Our starting design was a 94-residue helical minibinder, modelled against a bacterial HTH merR-type domain-containing protein.

The target sequence: MLTIGKLGIAAGVKVPTIRYYEQIGLLPTPDRSAGNQRLYNAKAQHRLAFIRHARDLGFPLEAIRDLLSLSDTPEQYCAAADVIATEQLSAVKARIARLTALQAELERMITQCAKGTIADCRVIEVLSDHELCGEGHGARTATRCAP

The starting binder: SDIYEGLSPRQIEVAQIVHSIFDTLSSFLGKLMIELRKQGYSLGEAEEIAAKVENKIIAYLVKNLPPDAAKVLKEQHENKKYDLDDIVEYLRQN

The two are predicted to dock like this:
Amino acid sequence: MLTIGKLGIAAGVKVPTIRYYEQIGLLPTPDRSAGNQRLYNAKAQHRLAFIRHARDLGFPLEAIRDLLSLSDTPEQYCAAADVIATEQLSAVKARIARLTALQAELERMITQCAKGTIADCRVIEVLSDHELCGEGHGARTATRCAP
Amino acid sequence: SDIYEGLSPRQIEVAQIVHSIFDTLSSFLGKLMIELRKQGYSLGEAEEIAAKVENKIIAYLVKNLPPDAAKVLKEQHENKKYDLDDIVEYLRQN
């Protein structure tokens, strides 16, 4: 049995997020100790670890809920779990393709900077055109991502 | 066996108050995250907002609680501790 703070450390999940999962039904309501502490058994600990790992793989919460409901009724999970995993694999492949394209773009720009003058360096231009946090300078969005 | 062993009656009261605050606050922050998700925030964005709200509420409570309870609440929160056994251990050592 673990208290909520110890569960959060063990699973790498913030305490408010654990309470959020309880409130939306992804985790069961825990037992209470005599000191009124929430106590989480091994089943709850395993379930939270599963949710954490599925989030790390990029599964949306709806897919995680569906997978968890299938583990509660194991006779029905084969085909439904395969559909969910196939959809998430496609989403992961799309993210990998985007990151690979970004990597190639950055590598090309670094090569151009190494071969040319600073005026030919597109790394600053690309970072200045993105709304993402990174290094930005002087353009329409140069100050939006301060260090 | 006795989680409060070695504590004075006032220290027990402080421990129960601080733990009750963390319990109520975590429940409120979970509900806040539900509302933020309904408004279209991602789960990660909801977690960030909840953390900022938590810090503001703790700062307010530290200013408005009796000094001994405020000190314990601040120390436990700064060290990311929420559990009654951690609060009791702090009181035993301080």

The binder's first helix lay along the target helix carrying Pro16, Thr17, Arg19, Tyr20 and Gln23. Its second helix reached toward the target's Arg55 and Leu61, while a loop and the start of its fourth helix met the target around Thr3, Lys6 and Gln37. All structures here, and every verdict on whether binding rose, fell or held steady, came from computation rather than measurement.

## Mutant 1: L43K

We begin in the binder's second helix with L43K, which was predicted to impair binding severely. The leucine had nestled against the target's Tyr20, Arg55 and Leu61; with lysine, the binder could not be placed reliably. A positive charge was probably unwelcome in a largely hydrophobic spot beside an arginine.

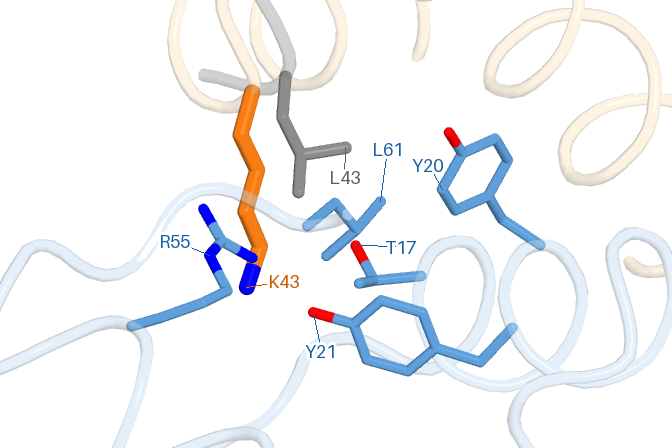
L43K laid onto the starting pose, with the old side chain gray, the new one orange and target residues, including Tyr20, Arg55 and Leu61, blue. Each close-up shows one of several predicted models, with close polar atoms joined by dashes; only those that persist from model to model count as bonds in the text.

## Mutant 2: I34V

The I34V mutant, in the first helix, was predicted to bind worse. Isoleucine had spanned the target's Tyr20, Gln23 and Ile24, whereas valine reached only Tyr20. The two differ by a single carbon, so that extra reach seems to have mattered.

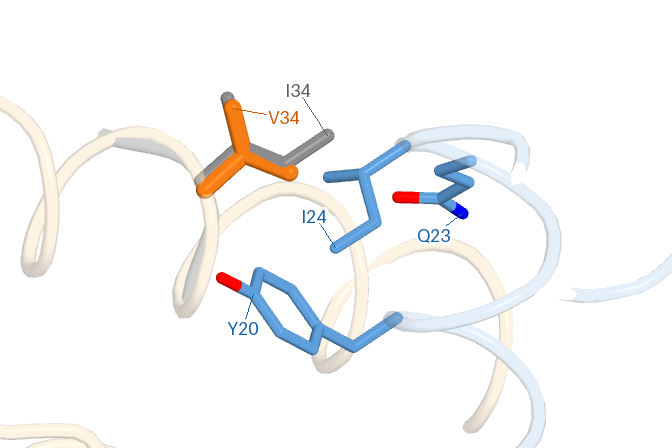
I34V beside target residues Tyr20, Gln23 and Ile24.

## Mutant 3: M33V

Next door, M33V was strongly disfavored by the calculation. Methionine had stretched across the target's Pro16, Thr17 and Tyr20, and the mutant gave no trustworthy complex. Short, branched valine presumably could not follow that surface, and it is also less at home in a helix.

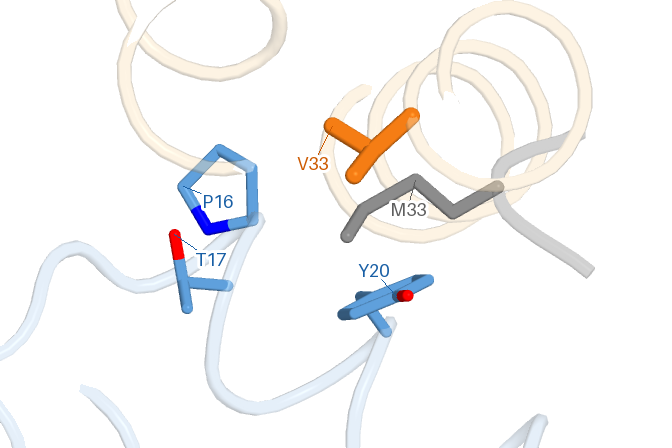
M33V with target residues Pro16, Thr17 and Tyr20.

## Mutant 4: E47R

Reversing a charge in the second helix with E47R gave a mutant predicted to bind far worse. Glutamate had rested against the target's Thr17, hydrogen-bonded to it and formed a salt bridge with Arg55. The mutant's placement was uncertain, plausibly because attraction to that arginine had become repulsion.

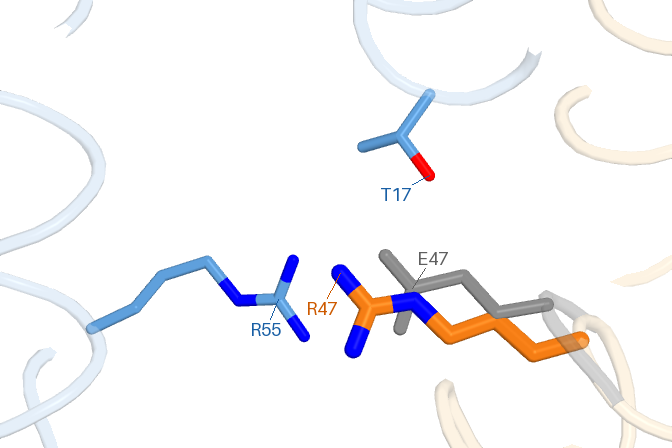
E47R laid onto the starting pose, near target residues Thr17 and Arg55.

## Mutant 5: E47D

What about keeping the charge? E47D was also predicted to impair binding greatly, and no dependable arrangement emerged. Aspartate is one carbon shorter than glutamate, which suggests that the acid needed its full length to engage the target's Thr17 and Arg55 together.

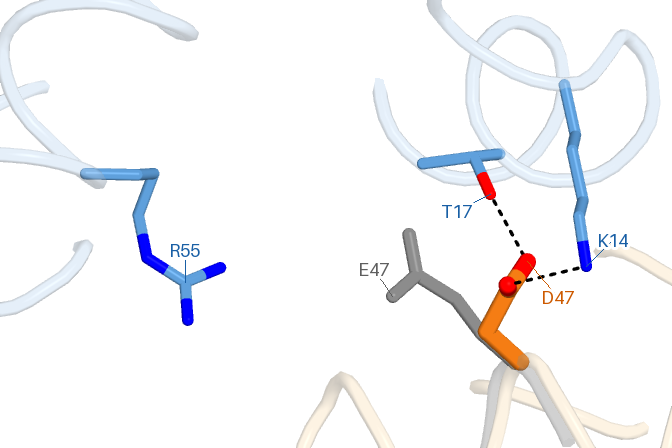
E47D with target residues Lys14, Thr17 and Arg55.

## Mutant 6: D85I

Over in the fourth helix, the calculation disfavored D85I. Aspartate had made a salt bridge with the target's Lys6, while isoleucine merely grazed Gln37. The binder's Asp83 and Asp86 also paired with that lysine, but apparently they did not make this acid redundant.

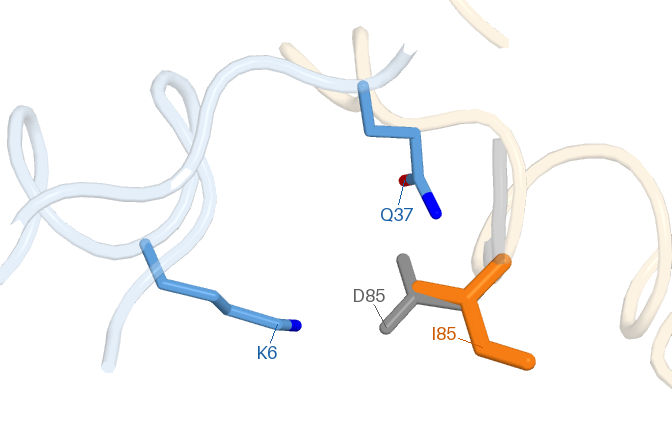
D85I near target residues Lys6 and Gln37.

## Mutant 7: D83H

In the preceding loop, D83H was predicted to bind much worse. Aspartate had sat against the target's Thr3 and Gly5, hydrogen-bonding to Thr3 and the backbone of Gly5 and Lys6, and pairing with the charge of Lys6. A small acid suits the exposed backbone NH groups where a helix begins. Histidine likely could not fill that role, and the complex was left ill-defined.

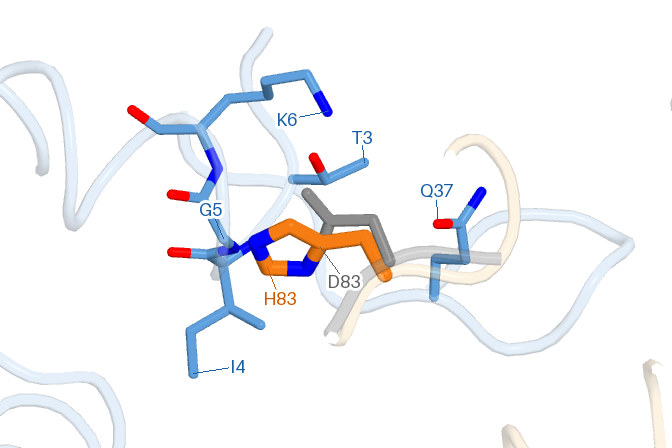
D83H laid onto the starting pose, by target residues Thr3, Gly5 and Lys6.

## Mutant 8: D23M

Back in the first helix, D23M was heavily disfavored. Aspartate had formed salt bridges with the target's Arg19, Arg32 and Arg38, plus a backbone hydrogen bond to Arg19. With methionine, no convincing fit was found, probably because this arginine cluster had lost its countercharge.

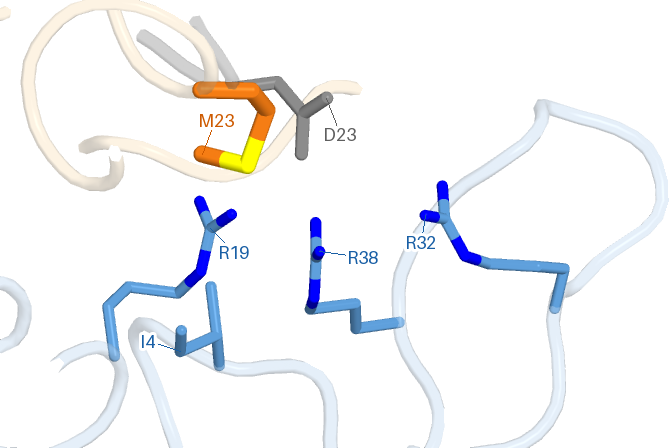
D23M with target residues Arg19, Arg32 and Arg38.

## Mutant 9: R37A

R37A, late in the first helix, was predicted to leave binding about unchanged. Arginine had leaned on the target's Tyr20, which alanine hardly reached, while the binder's Leu43 gained contact with target Tyr21. The long side chain appeared dispensable, but removing it brought no clear benefit, so the starting design remained the current lead.

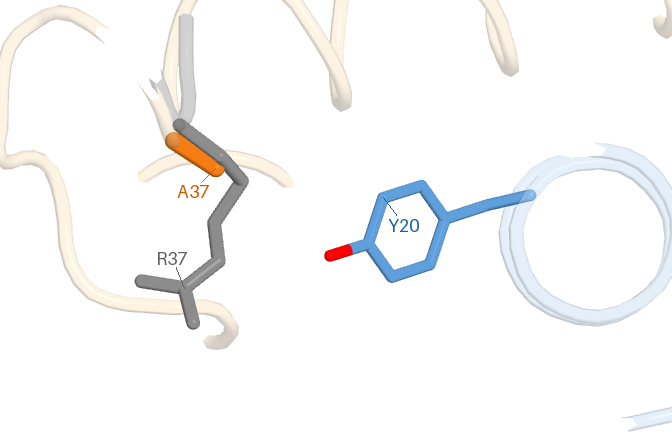
R37A next to target residue Tyr20.

## Mutant 10: H19Y

Earlier in that helix, H19Y was predicted to improve binding. Both rings lay against the target's Gln37, and the binder's Ser26 actually lost its hydrogen bond to target Arg19. The contacts did not explain the gain, though the larger ring may have covered the glutamine better. This mutant became the current lead.

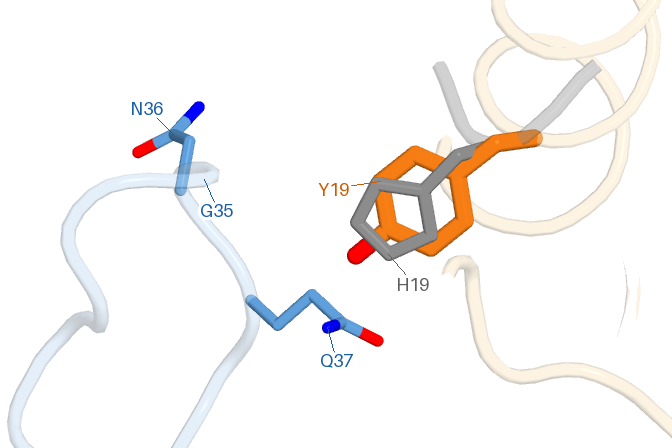
H19Y beside target residues Gly35, Asn36 and Gln37.

## Mutant 11: E47L

Added to the current lead, E47L was predicted to impair binding sharply. Leucine could offer neither glutamate's hydrogen bond to the target's Thr17 nor its salt bridge to Arg55, and the binder's position became unreliable. Together with arginine and aspartate, this pointed to a need for both negative charge and reach.

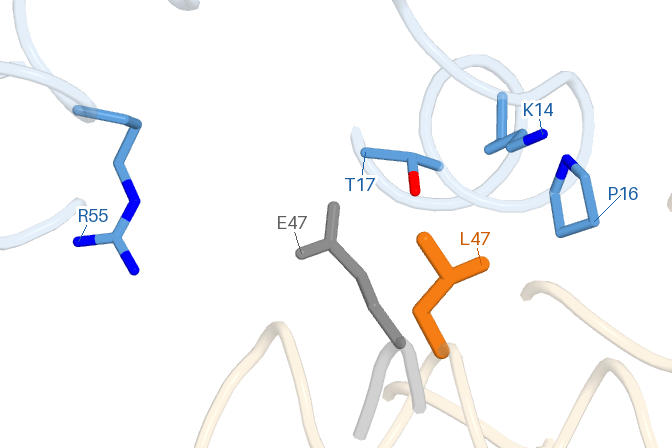
E47L with target residues Lys14, Pro16, Thr17 and Arg55.

## Mutant 12: D83L

Returning to the loop, D83L was predicted to bind far worse than the current lead. Leucine resembles aspartate in shape, but its side chain cannot make the polar links to the target's Thr3, Gly5 and Lys6. As with histidine, no credible complex formed, suggesting that the carboxylate was what counted.

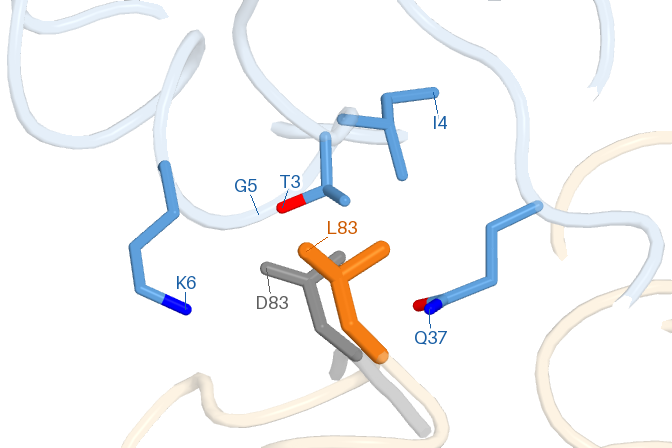
D83L laid onto the current lead's pose, by target residues Thr3, Gly5 and Lys6.

## Mutant 13: R37L

The calculation disfavored R37L. Where arginine had rested on the target's Tyr20, leucine only brushed Tyr20 and Leu61. Elsewhere, target Arg19 gained a salt bridge and backbone hydrogen bond from the binder's Asp23, and a hydrogen bond from its Ser26. Given those gains, and the tolerance for alanine, the contacts left this decline unexplained.

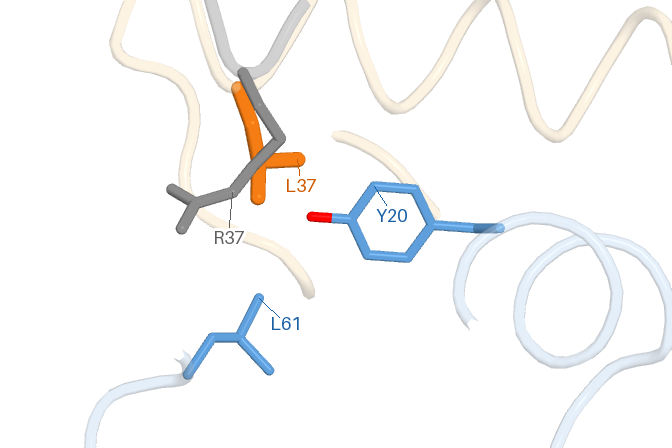
R37L near target residues Tyr20 and Leu61.

## Mutant 14: S27G

With S27G, in the first helix, the design was predicted to bind better. In the current lead, serine had bonded to the target's Gln23 only through its backbone, and glycine kept that bond. The binder's Asp23 and Ser26 gained the same links to target Arg19 seen with R37L, so those alone could not account for the result. Perhaps a smaller residue let the helices settle together. S27G joined H19Y in the current lead.

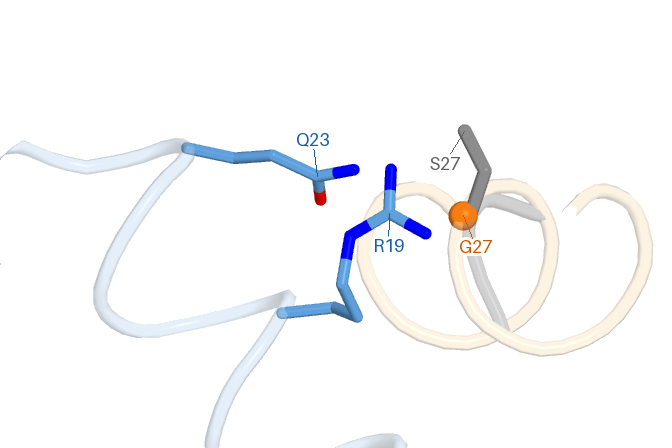
S27G with target residues Arg19 and Gln23.

## Mutant 15: Y19T

Revisiting binder position 19, Y19T was predicted to impair binding. Tyrosine had lain against the target's Gln37, whereas threonine scarcely met it. Since tyrosine had also outdone histidine, a large ring seemed best able to reach this target strand, and tyrosine stayed.

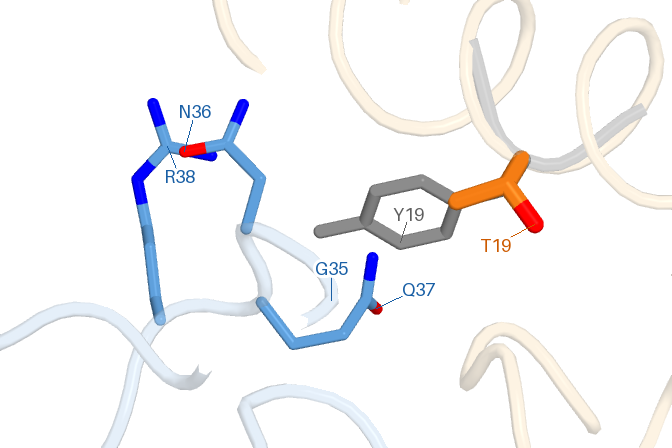
Y19T beside target residues Gly35, Asn36, Gln37 and Arg38.

## Mutant 16: G30A

G30A, in the first helix, made little difference to predicted binding. Glycine had only skimmed the target's Pro16, Tyr20 and Gln23. Alanine pressed against the target's Arg19 and Tyr20, but the binder's Lys31 lost its backbone hydrogen bond to target Gln23. The gain and loss may have cancelled, and the substitution was not kept.

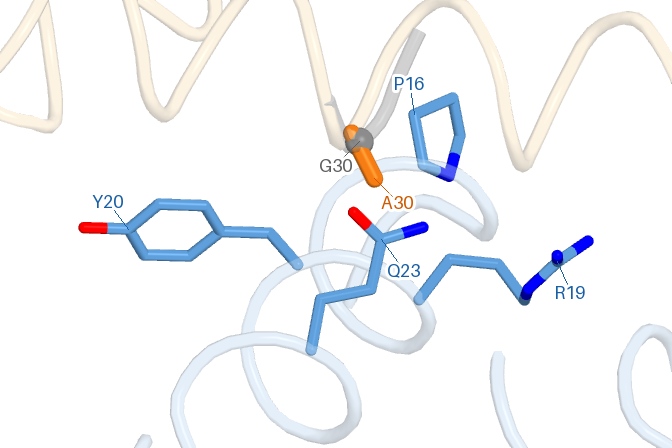
G30A with target residues Pro16, Arg19, Tyr20 and Gln23.

## What this target wants

The best design overall was H19Y/S27G, predicted to bind far better than the start, with a confidently modelled interface.

Its sequence: SDIYEGLSPRQIEVAQIVYSIFDTLSGFLGKLMIELRKQGYSLGEAEEIAAKVENKIIAYLVKNLPPDAAKVLKEQHENKKYDLDDIVEYLRQN

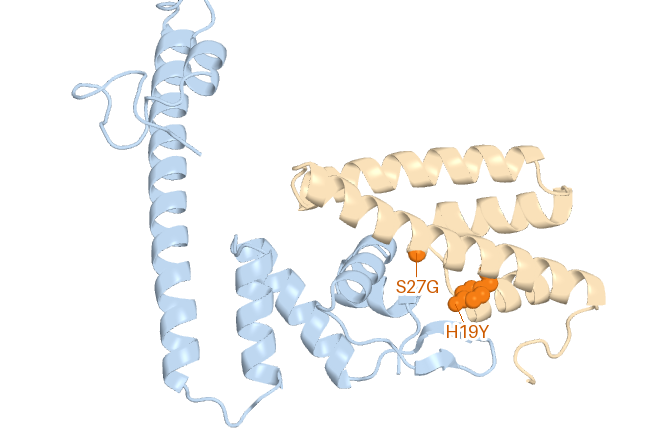
The final complex, with the target pale blue, the binder pale orange and the H19Y/S27G substitutions as orange spheres.

So what should you take away? First, the predictions favored precisely placed acids on the binder: Asp23 facing the target's Arg19 and Arg38, Glu47 reaching its Thr17 and Arg55, and Asp83 meeting its Thr3, Gly5 and Lys6. Every replacement tried at those positions was strongly disfavored, even aspartate for glutamate. The binder's Asp85 played a supporting part.

Second, they favored hydrophobic side chains with enough reach around the target's Tyr20, supplied by the binder's Met33, Ile34 and Leu43. Alanine was tolerated nearby at binder positions 30 and 37, although leucine at 37 was disfavored.

Finally, the predicted gains came from a large aromatic ring at binder position 19, against the target's Gln37, and glycine at position 27, beside its Gln23. The calculations favored adjusting the fit at those sites while avoiding the loss of an anchoring acid, shorter side chains at 33 and 34, or a positive charge at 43.